The surface this binder covers on its target, an 8-oxo-dGTP diphosphatase from Alphaproteobacteria, is a helix and its neighboring loops and strands, with nonpolar side chains in the middle and polar ones around the rim. Nothing here is measured in a laboratory: structures and binding effects alike are computed predictions.

Target sequence: MKLNIAIGILRKKNSFLITSRPYPKNYHGYWEFPGGKVEKSEFLIEALYREIYEELSLRINLNKVIYFYSYKIKRGKIFYNLNFFLCFDWIGKIKPMEGQKFVWIKKKNFKNYKILKSNSRIILKLISFPHCH

Starting binder, a 76-residue minibinder: DFYFGFSPEERERLIRFFRPVMRVLFGDSGGASEAERDASLRRIQNLFLAAENIEATPEQREAMLRRLRRAIRADQ

Predicted structure:
Amino acid sequence: MKLNIAIGILRKKNSFLITSRPYPKNYHGYWEFPGGKVEKSEFLIEALYREIYEELSLRINLNKVIYFYSYKIKRGKIFYNLNFFLCFDWIGKIKPMEGQKFVWIKKKNFKNYKILKSNSRIILKLISFPHCH
Amino acid sequence: DFYFGFSPEERERLIRFFRPVMRVLFGDSGGASEAERDASLRRIQNLFLAAENIEATPEQREAMLRRLRRAIRADQ
């Protein structure tokens, strides 16, 4: 079984948005980038746009989005294709709609949070990403 | 024209996605030129093609843009 996941890395100046997993979800208290499963017949950027709106009440400005990186992970018999987008602009103010907490953190502070293991590879990629972009 | 082997349903979903996105960006503000709207549509098309891993010829890109422009204008 193979699932595609759309994930938004929202960037504000030198900070990135991470959200916590609320009780009673698996790994509650762990942090991740917001996102979710691509639905049947849904395009990847359509899923990104929808998930960020549903979770955070934000409308991503797609002119200011970069398809940044992707990789696969396996959990049991399910293969997940994780697709990460850098998002530099949006309309609205964050309202966590699913009981999650959120924080804006700088690259150097990722080590201070319990990050889902599935998200650890993208953090290494982000740490190496030049600030001039 | 077919968009890279898309079914009619997929093409309609594409239009239903692009319309509200462009409306949110450029509604009836009166500040955006046709050139600004077109540049934005091209950027979002490039993001879409990259995300779907589609290699498109210049002709295919323009055919998609013509269809999208018509659909967006018909909504106005």
């Amino acid at each position: 079984m193979k699932l595609n996941i759309a994930i938004g890395i929202l960037r504000k100046k030198n900070s990135f948005l991470i959200t916590s997993r609320p009780y009673p979800k698996n790994y509650h208290g762990y942090w991740e980038f917001p996102g979710g499963k691509v639905e049947k017949s849904e395009f990847l950027i359509e899923a990104l746009y929808r998930e960020i709106y549903e979770e955070l009440s934000l409308r991503i400005n797609l002119n200011k989005v970069i398809y940044f990186y992707s990789y696969k992970i396996k959990r049991g018999k399910i293969f997940y294709n994780l697709n990460f987008f850098l998002c530099f602009d949006w309309i609205g103010k964050i309202k966590p709609m699913e009981g999650q907490k959120f924080v804006w953190i700088k690259k150097k502070n990722f080590k201070n949070y319990k990050i889902l293991k599935s998200n650890s590879r993208i953090i290494l990629k982000l740490i190496s990403f030049p600030h001039c972009h | 024209d077919f968009y890279f082997g898309f079914s009619p349903e997929e093409r309609e979903r594409l239009i239903r996605f692009f319309r509200p996105v462009m409306r949110v960006l450029f509604g009836d503000s009166g500040g955006a030129s046709e050139a600004e709207r077109d540049a934005s549509l091209r950027r979002i098309q490039n993001l879409f093609l990259a995300a779907e891993n589609i290699e498109a010829t210049p002709e295919q890109r323009e055919a998609m843009l013509r269809r999208l422009r018509r659909a967006i204008r018909a909504d106005q």

The binder's first helix lays Leu14, Phe17 and Val21 across the target's Phe43, Ile45, Tyr49 and Leu62. Its second helix adds Ile44, Leu47 and Phe48 beside them. Every change is in the binder, and each variant is built on and compared with the working design, the best so far.

Problem. How would you describe the impact of F17R+F48T on binding?

Solution. Strongly negative, the prediction says, with no reliable placement of the binder. Phe17 normally spans the target's Ile45, Glu46, Tyr49 and Leu62, while Phe48 covers target Phe43 and Ile45. A charge and a small polar group are probably poor substitutes on this oily patch.

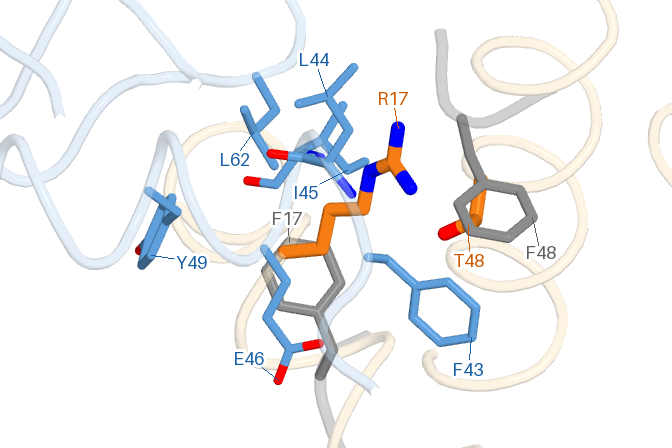
F17R+F48T is laid onto the earlier pose near target Phe43, Ile45 and Tyr49, with old side chains gray, new ones orange and target residues blue. Here and below, any dashes link polar atoms that lie close in one sampled model; the text follows the consensus of the predictions, so the two can differ.

Problem. Can you tell whether V21F+I44M damages the interface?

Solution. Yes, predicted binding suffers. Both new side chains still meet the target's Leu62, and Phe21 keeps target Tyr49, though the binder's Arg13 no longer rests against target Ser41. The bulkier ring may fit less neatly, but the contacts hardly explain the loss.

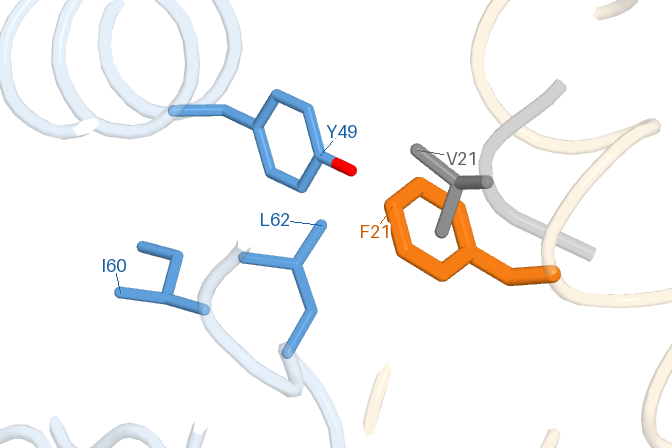
V21F is shown with target Tyr49, Ile60 and Leu62.

Problem. For the E10D+I44L variant, which way does binding move, if at all?

Solution. Sharply downward in the model, which finds no convincing complex. Glu10 only grazes the target's Phe43, and Ile44 leans on target Leu62. Both changes look conservative, and those contacts do not account for so large a drop.

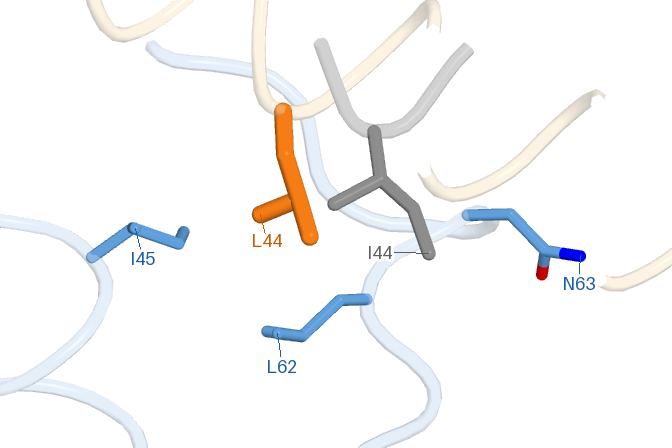
I44L is shown with target Ile45, Leu62 and Asn63.

Problem. What does E10Q+V24D do to affinity for the target?

Solution. It raises predicted affinity, and this becomes the working design. Both first-helix positions start with only glancing contacts. Now Gln10 rests against the target's Ser41 and Phe43, while Asp24 hydrogen-bonds to target Tyr49 and forms a salt bridge with target Arg59. Matching the polar rim plausibly helps, though the credit belongs to the pair.

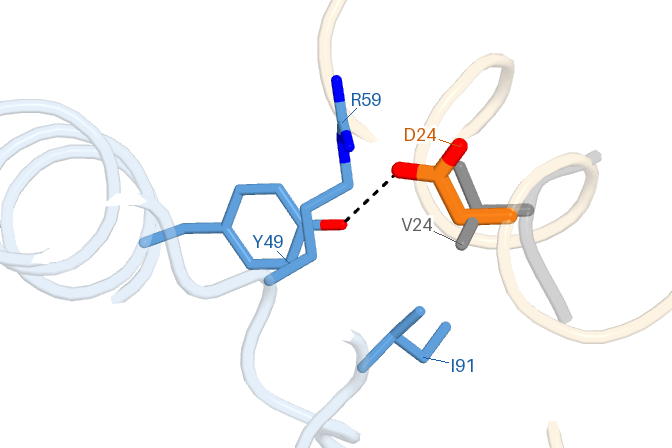
V24D is shown with target Tyr49, Arg59 and Ile91.

Problem. How would you describe the effect of E9Q+L47Y?

Solution. Very negative, by prediction; the binder finds no dependable position. Glu9 hydrogen-bonds to the target's Ser41, and Leu47 nestles among target Ile45, Leu62, Val65 and Phe85. That hollow may be too tight and nonpolar for tyrosine.

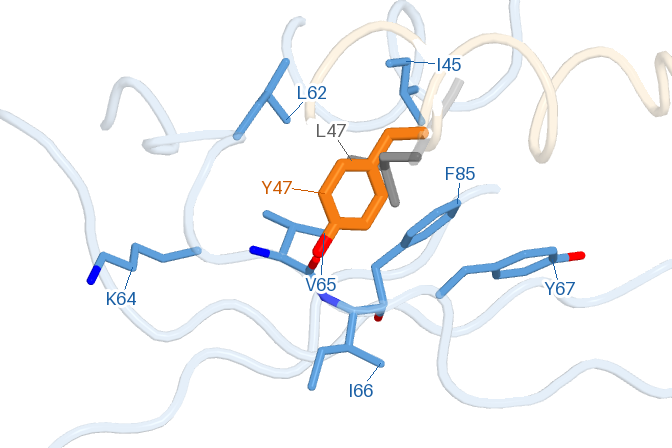
L47Y is laid onto the earlier pose among target Ile45, Leu62, Val65 and Phe85.

Problem. Does S40N+I44Q damage the interface?

Solution. Yes, modelled binding suffers badly, and no trustworthy complex emerges. In the second helix, Ser40 hydrogen-bonds to the target's Asn63 and Ile44 covers target Leu62. Glutamine puts an amide against that leucine, which could be costly if it finds no polar partner.

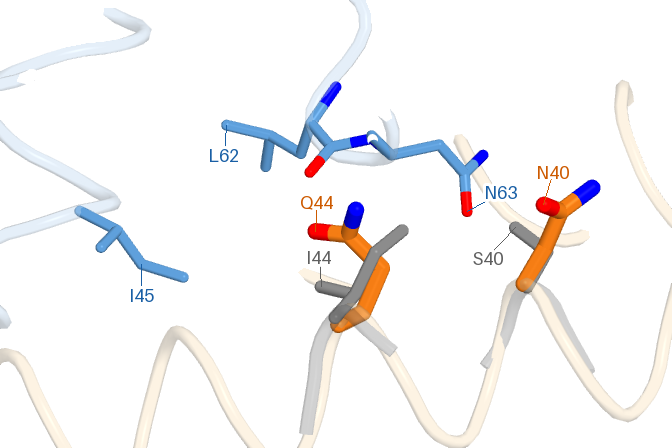
S40N+I44Q is laid onto the earlier pose beside target Ile45, Leu62 and Asn63.

Problem. In which direction, if any, does R13Y+L14F move binding?

Solution. Downward, as computed. Arg13 forms salt bridges with the target's Glu42 and Glu46 and a hydrogen bond to the backbone of target Ser41. Tyr13 merely touches that serine, while Phe14 keeps the leucine's contact with target Phe43. Losing the positive charge beside two acids is a plausible cause.

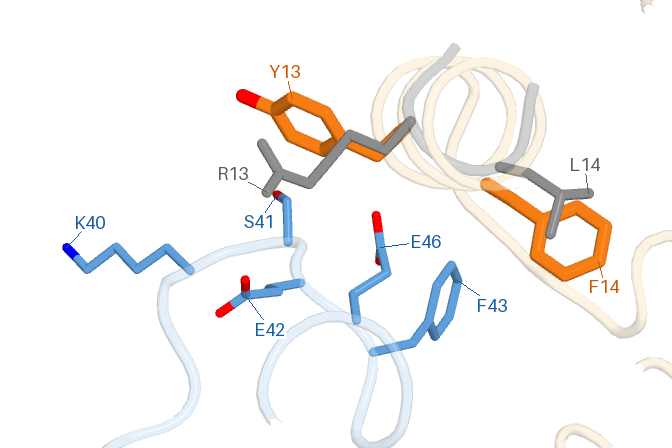
R13Y+L14F is shown with target Ser41, Glu42, Phe43 and Glu46.

Problem. Tell me what R43E+I44L does to affinity.

Solution. It lowers the predicted affinity. Glu43 keeps the arginine's hydrogen bond to the target's Asn63 but lies less snugly against it, and Leu44 still meets target Leu62. The binder's Asp24 also loosens against target Arg59. These small shifts point to no clear culprit.

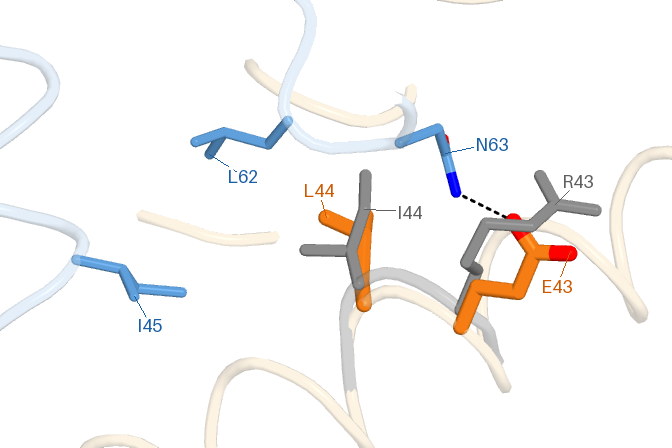
R43E+I44L is shown with target Ile45, Leu62 and Asn63.

Problem. What impact would you expect from F48L+D75L?

Solution. A negligible one is predicted, so the working design stays. Leu48 covers the target's Phe43 and Ile45 just as phenylalanine does, suggesting that nonpolar bulk serves here without a ring. Position 75, in the third helix, makes no lasting target contact either way.

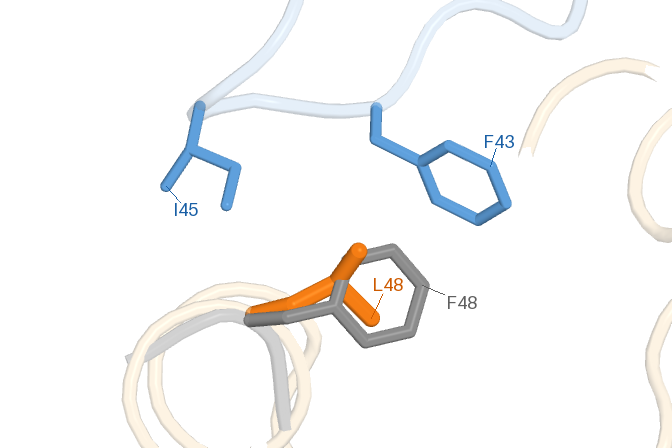
F48L is shown with target Phe43 and Ile45.

Problem. Can you say whether V21N+E52D damages the interface?

Solution. Yes, binding is expected to suffer. Asp52 preserves the glutamate's hydrogen bond to the backbone of target Leu44. Asn21, however, gives up valine's close fit against target Tyr49 and Leu62, and the binder's Phe17 and Leu47 each lose a nonpolar partner. A polar residue here may unsettle the central patch.

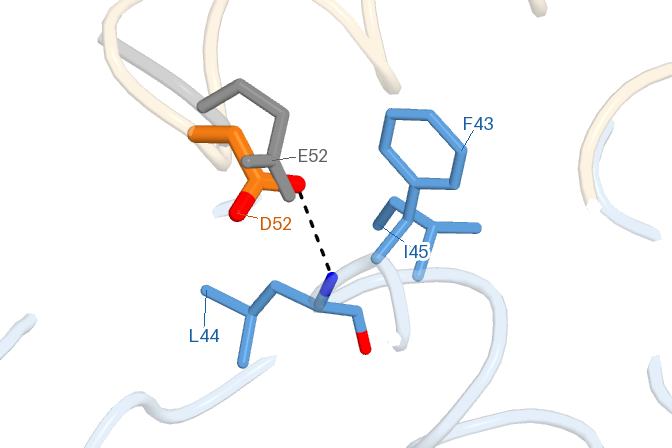
E52D is shown with target Phe43, Leu44 and Ile45.

Problem. For S40A+R43P, what is the direction of any shift in binding?

Solution. The model shows essentially none, and the variant is not kept. Both hydrogen bonds to the target's Asn63 disappear, although Pro43 still touches it. These bonds seem dispensable, perhaps because water can replace them at the rim.

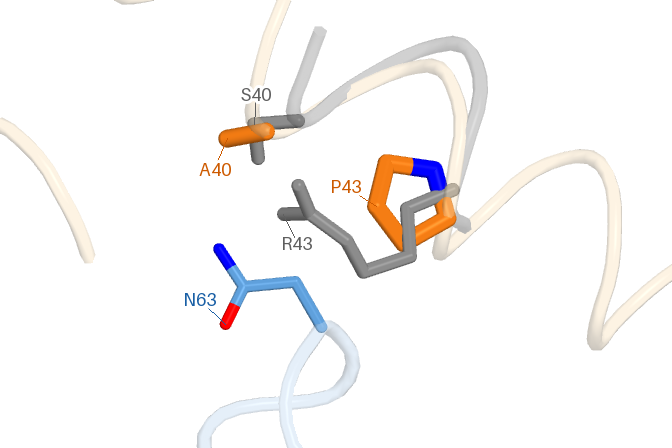
S40A+R43P is shown with target Asn63.

Problem. What does F6E+V21Q do to affinity?

Solution. It greatly lowers computed affinity. Phe6, in a binder loop, lies against the target's Phe43, whereas Glu6 makes no lasting contact. Gln21 still reaches target Tyr49 and Leu62, but brings an amide to them. Two nonpolar contacts are probably compromised at once.

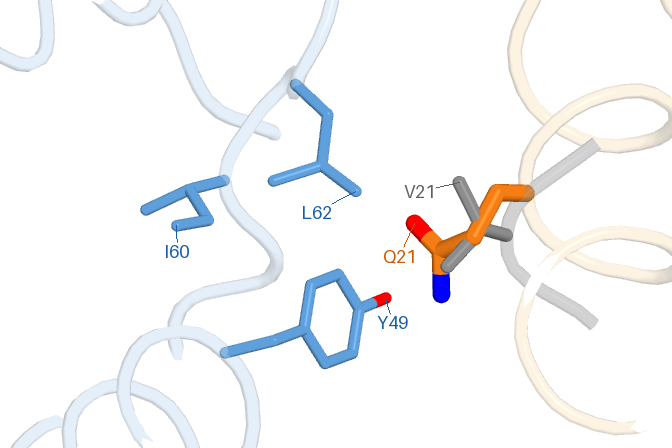
V21Q is shown with target Tyr49, Ile60 and Leu62.

Problem. How would you describe the impact of R13L+L14Y?

Solution. Severely negative, as modelled. Leu13 touches the target's Ser41 and Phe43 but loses arginine's salt bridges and hydrogen bond, while Tyr14 stays on that phenylalanine. The binder shifts, pulling Val21 and Asp24 from target Tyr49. Lost charge pairing and added bulk could both contribute.

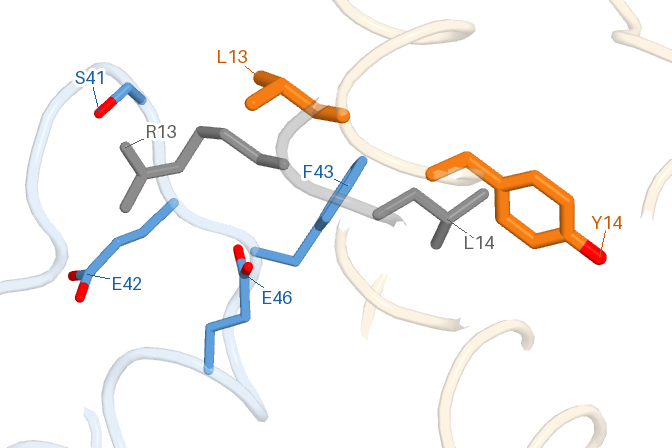
R13L+L14Y is shown with target Ser41, Glu42, Phe43 and Glu46.

Problem. Can you tell whether Q10R+P20Q damages the interface?

Solution. No, it is predicted to benefit binding, and it becomes the working design. Arg10 keeps the contacts with the target's Ser41 and Phe43 and adds a hydrogen bond to the serine's backbone. Position 20 has no lasting target contact before or after, but removing proline may steady the first helix. Either could be responsible.

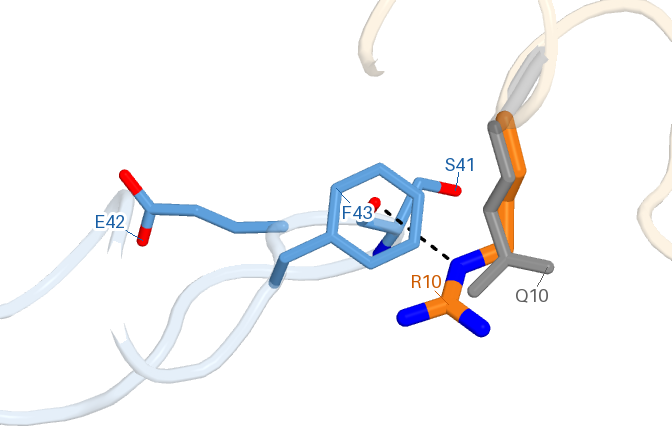
Q10R is shown with target Ser41, Glu42 and Phe43.

Problem. Which way, if any, does binding go with F17R+E52L?

Solution. Steeply downward in the prediction, with no credible bound arrangement. Leucine cannot make Glu52's side-chain hydrogen bond to the backbone of target Leu44, and arginine again puts a charge by target Ile45 and Leu62. Both Arg17 variants fare this way, which makes it suspect, though it is never tested alone.

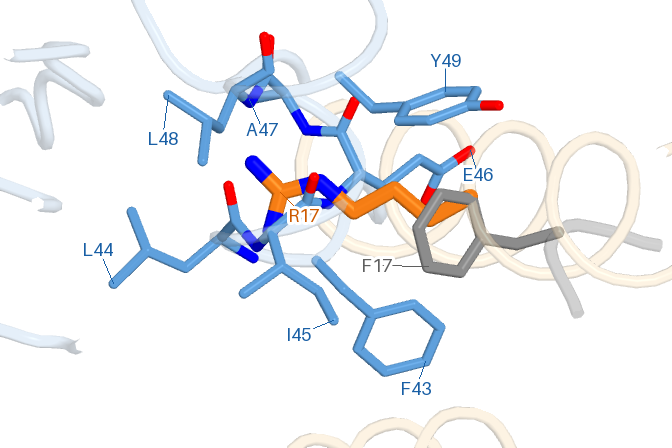
F17R is laid onto the earlier pose beside target Ile45, Glu46 and Tyr49.

Problem. Tell me what L14Q+F48Y does to affinity.

Solution. Predicted affinity falls. Both positions still meet the target's Phe43, and Tyr48 retains target Ile45, but the binder's Glu9 loses its hydrogen bond to target Ser41. An amide and a hydroxyl probably suit this greasy surface less well than the hydrocarbons they replace.

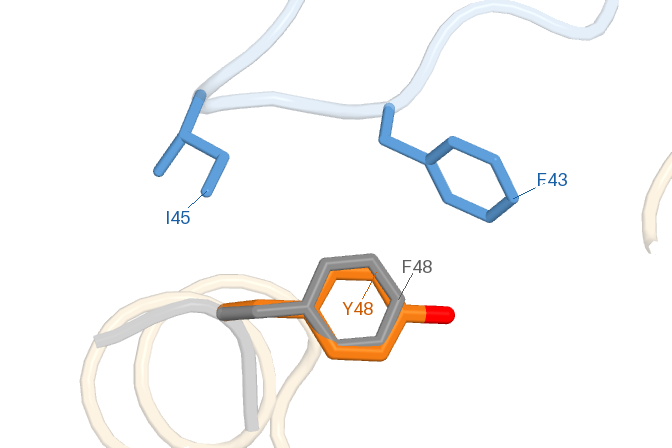
F48Y is shown with target Phe43 and Ile45.

Problem. What is the impact of R10Q+I44W on binding?

Solution. Negligible in the model, so we keep the working design. Gln10 loses arginine's bond to the backbone of target Ser41. Trp44 still covers target Leu62 and adds a hydrogen bond to target Asn63. A gain may offset a loss, or both may be minor.

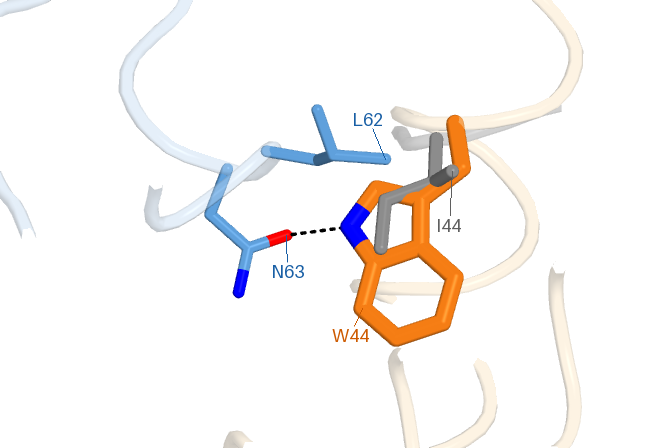
I44W is shown with target Leu62 and Asn63.

Problem. Does E9R+F17L damage the interface?

Solution. No, predicted binding holds, though the variant is not adopted. Arg9 touches the target's Ser41 without glutamate's hydrogen bond. Leu17 keeps target Ile45 and Glu46 but falls short of target Tyr49 and Leu62. A smaller side chain seems acceptable here if it stays nonpolar.

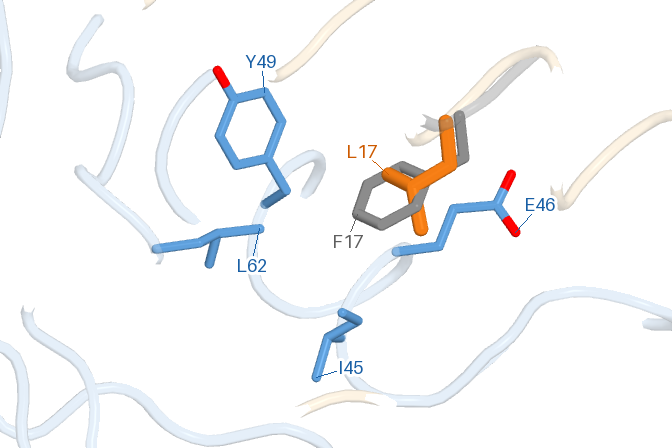
F17L is shown with target Ile45, Glu46, Tyr49 and Leu62.

Problem. For D24A+A50V, does binding move up, down or neither?

Solution. Neither, as computed, and the working design stands. Ala24 gives up the bonds to the target's Tyr49 and Arg59, while second-helix Val50 settles against target Tyr67, which alanine only brushes. The binder's Gln20 also reaches target Tyr49. These contacts may compensate, or the salt bridge may matter less than it appears to.

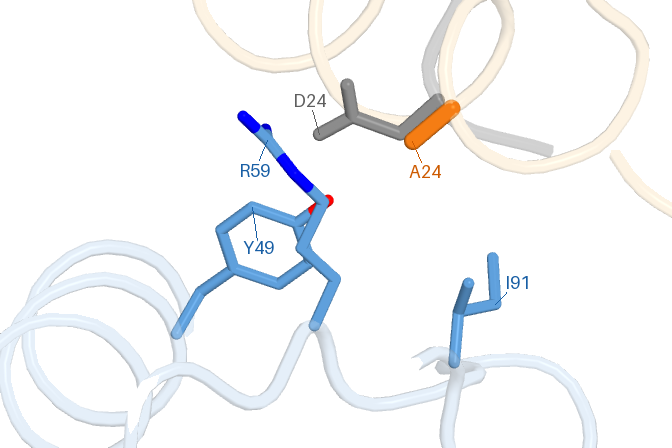
D24A is shown with target Tyr49, Arg59 and Ile91.

The best design overall carries E10R+P20Q+V24D. Its modelled interface is confident, and it is predicted to bind far better than the start.

Final binder: DFYFGFSPERRERLIRFFRQVMRDLFGDSGGASEAERDASLRRIQNLFLAAENIEATPEQREAMLRRLRRAIRADQ

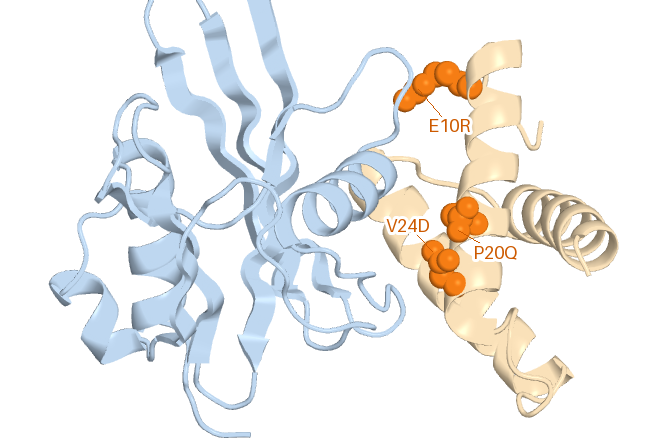
The final complex shows the target in pale blue, the binder in pale orange and side chains that differ from the start as orange spheres.

So what does this target want? The predictions favor a nonpolar center over its Phe43, Ile45, Tyr49, Leu62 and Phe85, supplied by the binder's Phe6, Leu14, Phe17, Val21, Ile44, Leu47 and Phe48. Leucine appears tolerable at 17 or 48, and tryptophan at 44, but no variant replacing Leu14 or Val21 keeps pace.

At the rim, they favor binder Arg13 by the target's acids, Arg10 by target Ser41 and glutamine rather than proline at 20. Asp24 suits target Tyr49 and Arg59 without seeming essential, and the hydrogen bonds to target Asn63 look optional. Because every change comes in a pair, these assignments remain inferences. What the predictions most consistently advise against is removing Arg13 or putting charged or polar side chains into the nonpolar center.